User: The target is the DUF3072 domain-containing protein from Rhodobacterales.

Target sequence: MQEEDPTDKILAFARHVGREGDAPETIARKRGWIDAAGRPTDEGHELLRSIEEQKAQDAVYRLDP

Starting nanobody, numbered sequentially along the chain: EVQLVESGGGLVQAGGSLRLSCAASGFTYSITYYGWYRQAPGKQRVVVASIIVAGRPLYSNSVKGRFTISRDNAKNTVYLQMNSLKPEDTAVYYCAKTEHRLRNGTWSQSIYWGQGTQVTVSS

Folding the sequences together gives this model.
């Protein structure tokens, strides 16, 4: 099913690593995950791939024979 | 399981340079921050520089232009190049690794610290 917008995923992570009162967009721009127009950069897409890889590794890492 | 080993500290004259290394062992998740922190006698431990996979490093104002954080993913090692050192840079420097995990829509983190390496800058 879907379907969270890639930008929203980046901003959720930026919110998680940010401080109270910091705009997630400001953090994401400082790190280079989004551009001035708020669209994901190449670095932002790399962050998104890392999030998906973590989910897959969590599933595999917990398997017992 | 995760272990961090700092090296490269020592005594150096003002204006000199040092390069700190932090070798990480153990399994590494894909969303990892590395940071260098320092603690001067009688003061709080503060962040100096941080780097994350797929992002730009960030620096405290007191070290911008003088310090550079970098990482070598193949060696699982993070570096802090410190140039133009000043006596006020004297501190124990700590490497920290922060692992970020998303579970059931909620982010959490775990933080791992090295033992620290002393940097002393004489005038």
């Amino acid at each position: 099913m879907q379907e969270e917008d890639p930008t929203d995923k980046i901003l959720a992570f930026a919110r998680h690593v940010g401080r109270e009162g910091d705009a997630p967009e400001t953090i994401a721009r400082k790190r280079g995950w989004i551009d001035a127009a708020g669209r994901p950069t190449d670095e932002g897409h790399e962050l998104l791939r890392s999030i998906e890889e973590q989910k897959a590794q969590d599933a595999v890492y917990r398997l017992d024979p | 399981e995760v272990q961090l080993v700092e090296s490269g500290g020592g005594l150096v004259q003002a204006g000199g340079s040092l390069r700190l290394s932090c070798a990480a062992s153990g399994f590494t998740y894909s969303i990892t921050y590395y940071g260098w922190y320092r603690q001067a006698p009688g003061k709080q431990r503060v962040v100096v520089a941080s780097i994350i996979v797929a992002g730009r490093p960030l620096y405290s104002n007191s070290v911008k232009g003088r310090f550079t954080i970098s990482r070598d993913n193949a060696k699982n090692t993070v570096y802090l190049q410190m140039n133009s050192l000043k006596p006020e840079d004297t501190a124990v420097y700590y490497c920290a690794k922060t692992e970020h995990r998303l579970r059931n829509g909620t982010w959490s983190q775990s933080i791992y610290w090295g033992q620290g390496t002393q940097v002393t800058v004489s005038s």

Expert: All structures and binding effects here are computed estimates that await experimental testing.

User: The first design changes binder tyrosine 29 to leucine and proline 57 to tryptophan. Tyr29 only grazes the target's Gln57, Asp58 and Tyr61, and Pro57 its Arg31. Should I prioritize this pair?

Expert: No, predicted binding falls. The design has no reliable pose, so the cause is unclear. The starting nanobody remains the template, the best design so far, on which each next one is built.

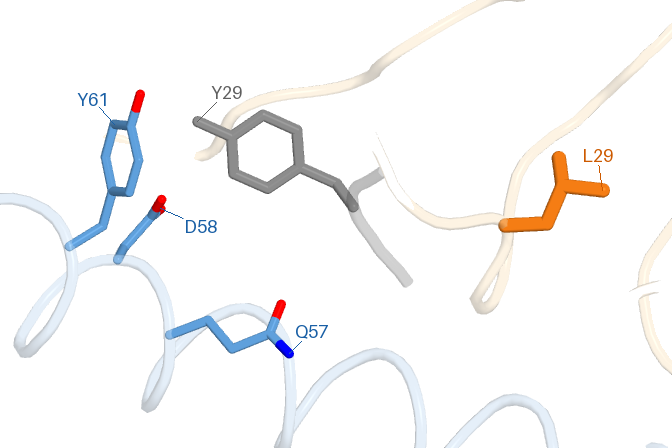
Tyrosine 29 to leucine, overlaid on the template's pose, with the old side chain gray, the new one orange and target Gln57, Asp58 and Tyr61 blue. Throughout, dashed lines are the polar contacts of just the one model drawn; the discussion ignores those that don't recur across predictions.

User: Binder Trp107 rests against target Phe13, His16 and Ile51. After mutating tryptophan 107 to glutamine, does computed binding go down?

Expert: Yes, it is predicted to go down. No dependable pose emerges, but a smaller, polar side chain probably cannot cover that patch as the indole ring does.

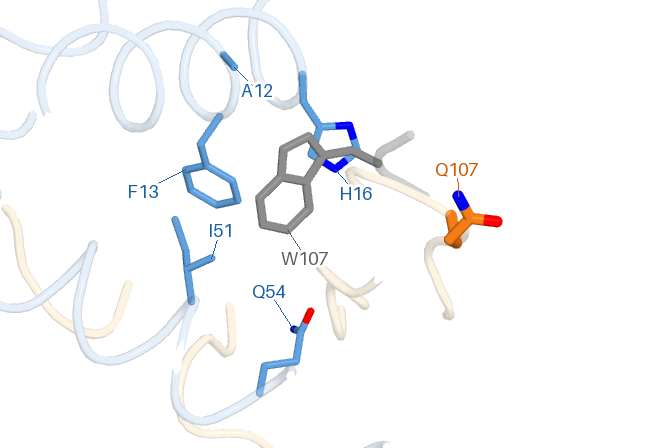
Tryptophan 107 to glutamine, overlaid on the template's pose, near target Phe13, His16 and Ile51.

User: Binder Ile31 sits against target Phe13, Ser50 and Ile51. Sort isoleucine 31 to proline by predicted binding: stronger, weaker or no change.

Expert: Essentially no change in predicted binding, so the template stays. Pro31 keeps target Phe13 and Ile51 and trades Ser50 for Leu47. Its compact, nonpolar ring seems an adequate substitute.

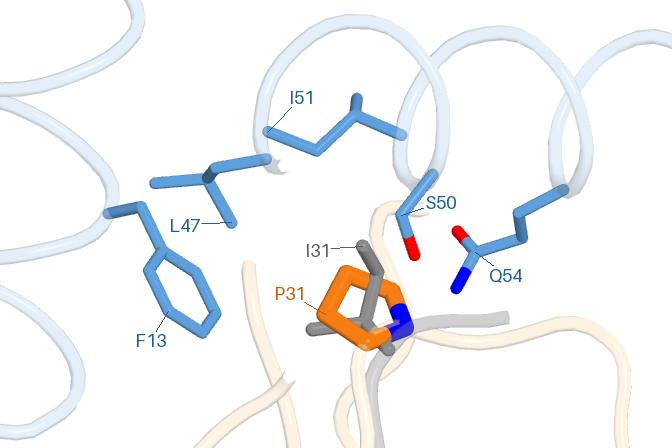
Isoleucine 31 to proline, with target Phe13, Leu47, Ser50 and Ile51.

User: Binder Ile31 shares target Phe13 with binder Ile52, which also meets target Arg31 and Trp33. Would isoleucine 31 to threonine plus isoleucine 52 to threonine be expected to raise or lower binding relative to the template?

Expert: The pair is predicted to lower it. The binder cannot be placed with confidence. Two hydroxyls on a largely hydrophobic surface may be costly, though neither mutation can be blamed individually.

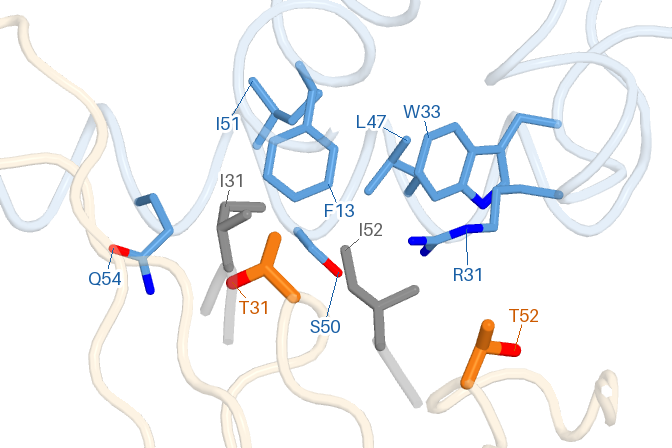
Isoleucines 31 and 52 to threonine, with target Phe13, Arg31, Trp33 and Ile51.

User: Next come serine 30 to glycine and isoleucine 52 to phenylalanine. Binder Ser30 skims target Gln54, while Ile52 contacts the target's Phe13, Arg31 and Trp33. True or false: this pair is expected to weaken binding.

Expert: False, predicted binding strengthens, and this design becomes the template. Gly30 makes a backbone hydrogen bond to target Gln57, and Phe52 adds target Val17 to the old contacts. Binder Gly55 gains a backbone hydrogen bond to target Glu43. Binder Arg56 leaves target Gly32 and bonds to the backbone of target Lys30, and binder Arg103 is no longer near the like charge of target Arg62. The aromatic ring may fill the hydrophobic patch better, but the credit belongs to the pair.

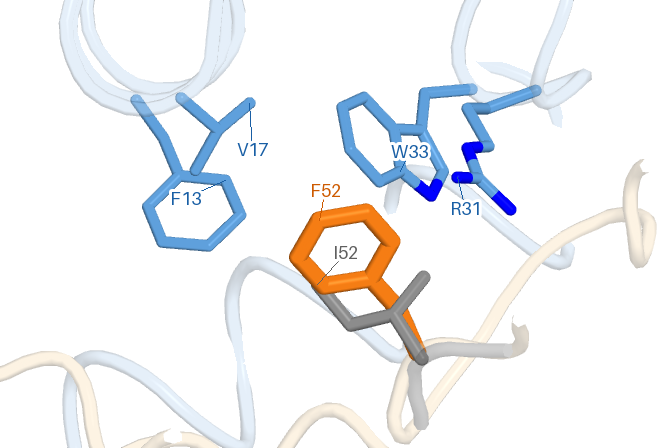
Isoleucine 52 to phenylalanine, with target Phe13, Val17, Arg31 and Trp33.

User: Binder Leu58 lies against target Lys30 and Arg31, and binder Arg103 forms a salt bridge with target Asp58. I only have budget for improvements. Does leucine 58 to tryptophan with arginine 103 to asparagine qualify?

Expert: It doesn't; computed binding goes down. Trp58 hardly reaches target Arg31, and Asn103 only brushes target Asp58. Lost packing, lost charge pairing or both could be responsible.

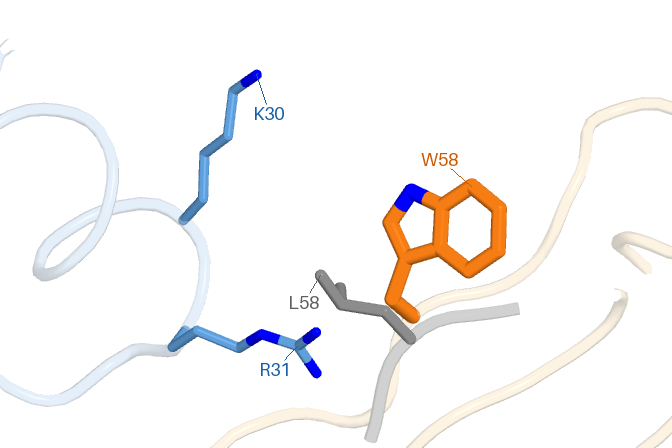
Leucine 58 to tryptophan, with target Lys30 and Arg31.

User: Binder Ile31 and Trp107 both contact target Phe13 and Ile51. Should I prioritize isoleucine 31 to tryptophan with tryptophan 107 to serine?

Expert: No, predicted binding falls sharply, and there is no trustworthy pose. Crowding at position 31 and a gap at 107 are both plausible.

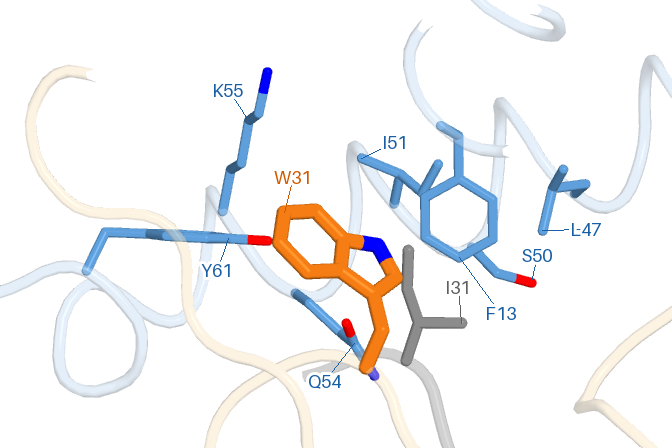
Isoleucine 31 to tryptophan, with target Phe13, Leu47, Ser50 and Ile51.

User: What about isoleucine 31 to leucine alone, at that same site on target Phe13, Ser50 and Ile51? Does predicted binding go down?

Expert: Yes, modelled binding drops. Leu31 keeps those contacts and adds target Leu47, but binder His100 loses its contact with target Val17, and binder Arg103 again nears target Arg62. Leucine's different branching may nudge the binder into a poorer fit.

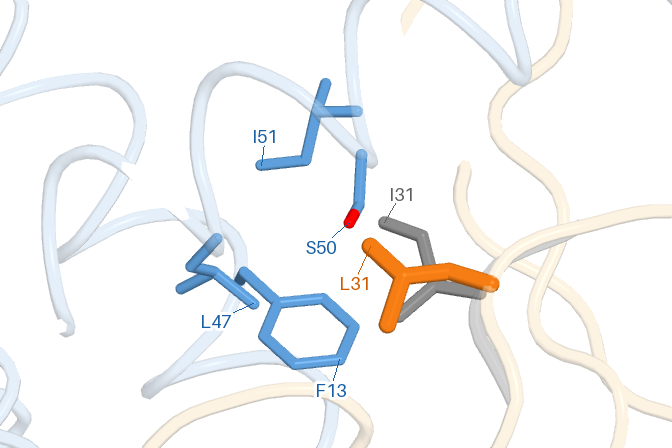
Isoleucine 31 to leucine, with target Phe13, Leu47, Ser50 and Ile51.

User: Back to binder Leu58, on target Lys30 and Arg31. Which bin do the predictions give leucine 58 to phenylalanine: stronger, weaker or no change?

Expert: No real change is predicted, and the template keeps leucine. Phe58 only grazes target Arg31, binder Tyr29 loses its packing against target Gln57, and binder Gly55 loses its bond to target Glu43. The contacts don't explain why these losses cost so little.

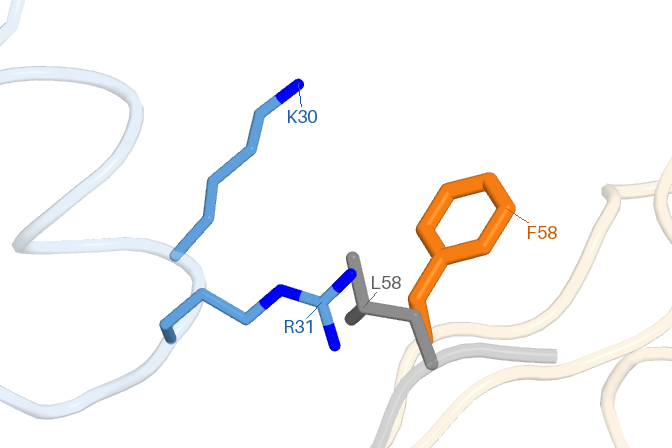
Leucine 58 to phenylalanine, with target Lys30 and Arg31.

User: Binder Arg103 pairs with target Asp58. Would arginine 103 to asparagine, by itself, be predicted to raise or lower binding?

Expert: It is expected to lower it. Asn103 scarcely meets Asp58, probably because a short, neutral side chain cannot replace a long, positive one. A new contact between binder Phe27 and target Tyr61 does not make up the difference.

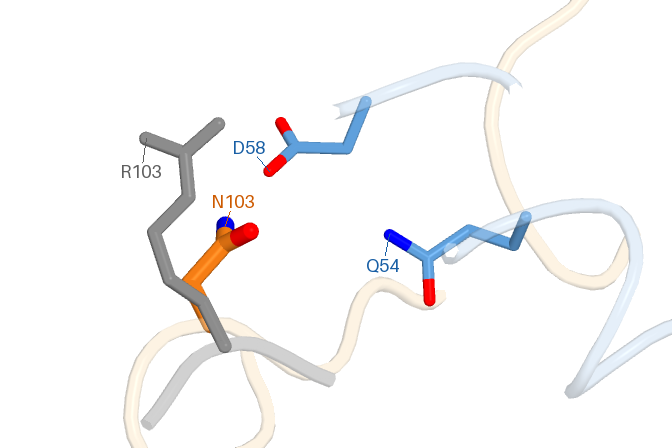
Arginine 103 to asparagine, with target Gln54 and Asp58.

User: Binder Trp107 still covers target Phe13, His16 and Ile51. True or false: tryptophan 107 to leucine is expected to make a weaker binder.

Expert: True, according to the prediction. Leu107 retains only target His16, and binder His100 loses both its packing and its hydrogen bond to that residue. Since glutamine also fares worse, the site seems to need a broad ring as well as hydrophobicity.

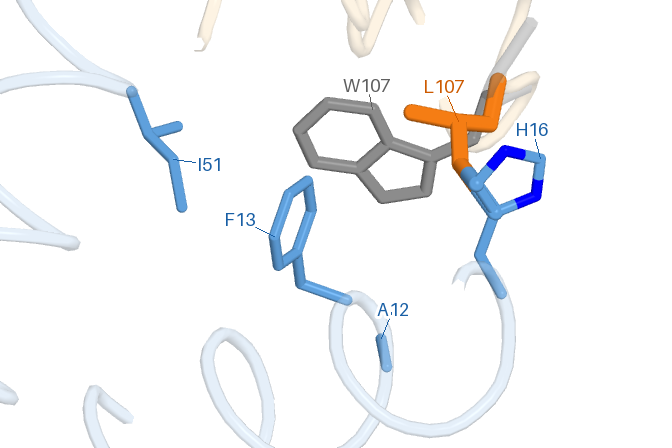
Tryptophan 107 to leucine, with target Ala12, Phe13, His16 and Ile51.

User: Binder Gly55 makes a backbone hydrogen bond to target Glu43. Does glycine 55 to leucine earn a place in my budget?

Expert: It doesn't; predicted binding declines, and the pose is uncertain. Glycine may allow a loop shape or a close approach that leucine hinders.

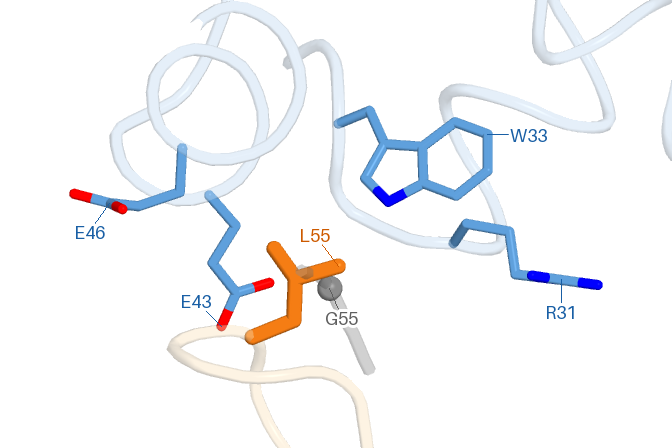
Glycine 55 to leucine, with target Arg31, Trp33, Glu43 and Glu46.

User: Binder Ser108 has only a glancing contact with target His16. Should I prioritize serine 108 to threonine?

Expert: Yes, predicted binding rises, and Thr108 joins the template. It touches His16 just as lightly, so the contacts don't explain the gain. Its branched side chain might steady the CDR3 loop.

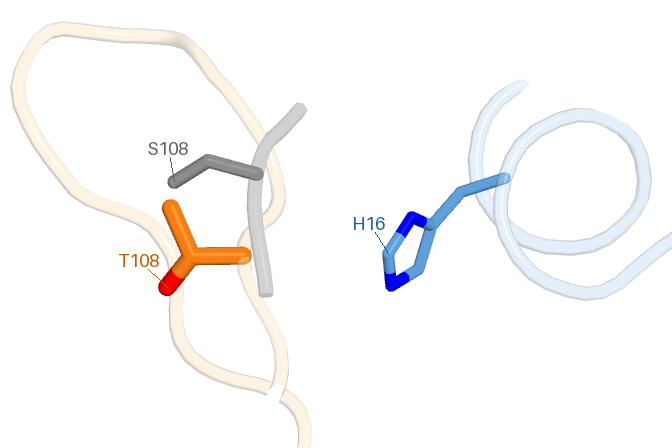
Serine 108 to threonine, with target His16.

User: At that same light contact with target His16, does predicted binding go down after threonine 108 to tyrosine?

Expert: Yes, computed binding goes down, so threonine stays. Tyr108 still only skims His16, and the contacts offer no clear reason for the loss.

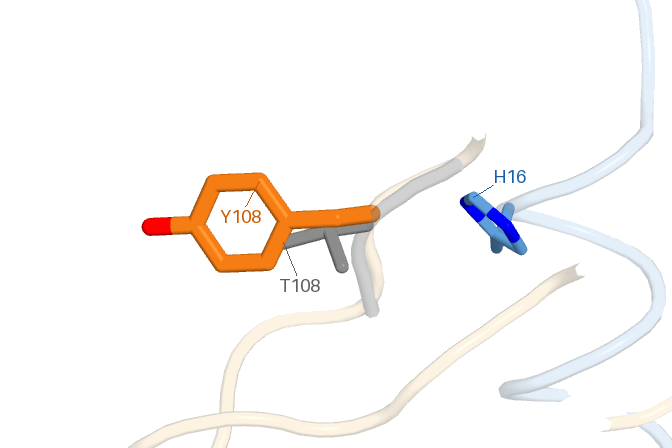
Threonine 108 to tyrosine, with target His16.

User: Binder Ile31 now nestles among target Phe13, Leu47, Ser50, Ile51 and Gln54. Sort isoleucine 31 to tyrosine by modelled binding: stronger, weaker or no change.

Expert: Much weaker, by prediction. Tyr31 loses target Ile51 and Gln54. Binder Leu102 loses its backbone hydrogen bond to Gln54 and its packing against target Gln54 and Lys55, although binder Ala54 gains target Leu47. The ring is probably too bulky for the site and pushes CDR3 off the target's helix.

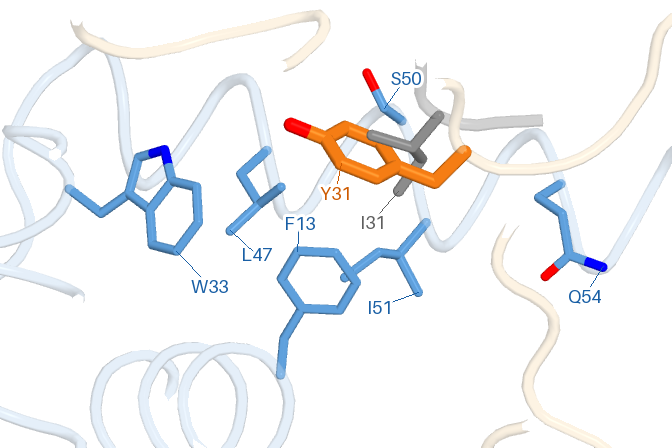
Isoleucine 31 to tyrosine, with target Phe13, Leu47, Ser50, Ile51 and Gln54.

User: In the template, binder Tyr33 makes little contact with target Arg31. Would tyrosine 33 to glutamate be expected to raise or lower binding?

Expert: It is predicted to raise it greatly, and the mutation is kept. Glu33 forms a salt bridge with target Arg31, and binder Ala54 gains a contact with target Leu47. The likely reason is that an underused ring gives way to a complementary charge beside an arginine the binder already surrounds.

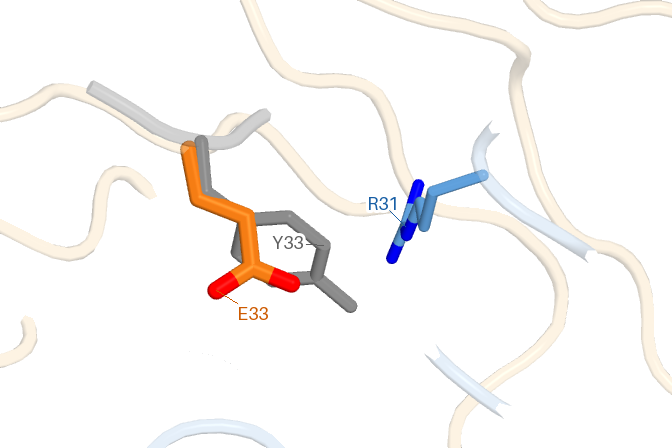
Tyrosine 33 to glutamate, with target Arg31.

User: Which design comes out best overall?

Expert: The one combining serine 30 to glycine, tyrosine 33 to glutamate, isoleucine 52 to phenylalanine and serine 108 to threonine. Its predicted binding is far better than the starting nanobody's, and its interface is modelled with confidence.

Its sequence: EVQLVESGGGLVQAGGSLRLSCAASGFTYGITEYGWYRQAPGKQRVVVASIFVAGRPLYSNSVKGRFTISRDNAKNTVYLQMNSLKPEDTAVYYCAKTEHRLRNGTWTQSIYWGQGTQVTVSS

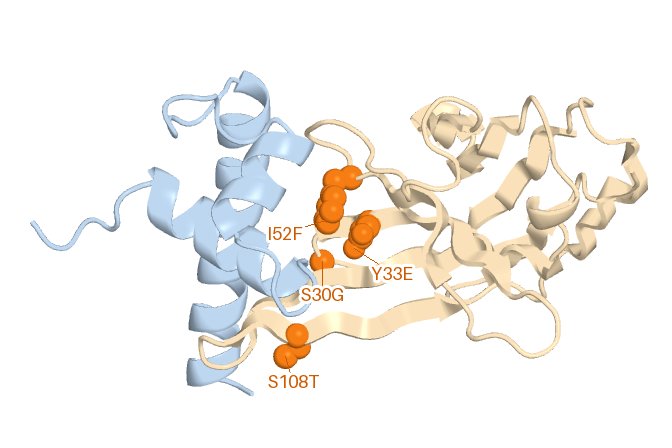
The whole final complex, with the target pale blue, the binder pale orange and side chains that differ from the start as orange spheres.

User: What does this target want from a binder?

Expert: The predictions favor close nonpolar packing around target Phe13, supplied by binder Ile31, Phe52, His100 and Trp107. Position 31 suits compact isoleucine or proline, and 107 suits tryptophan's broad ring. Phenylalanine is favored at 52, though it appears only together with Gly30.

They also favor surrounding target Arg31, with a negative charge at binder position 33, hydrogen bonds from binder Ser50 and Arg56, and packing from binder Leu58, where phenylalanine is tolerated. The binder is predicted to do best with glycine at 55, threonine at 108 and arginine at 103. In the final model that arginine lies against target Tyr61 instead of pairing with target Asp58, so its value may go beyond charge.

The changes to avoid are leucine or bulky rings at 31, smaller side chains at 107, leucine at 55, asparagine at 103, tyrosine at 108, and threonines at 31 and 52 together.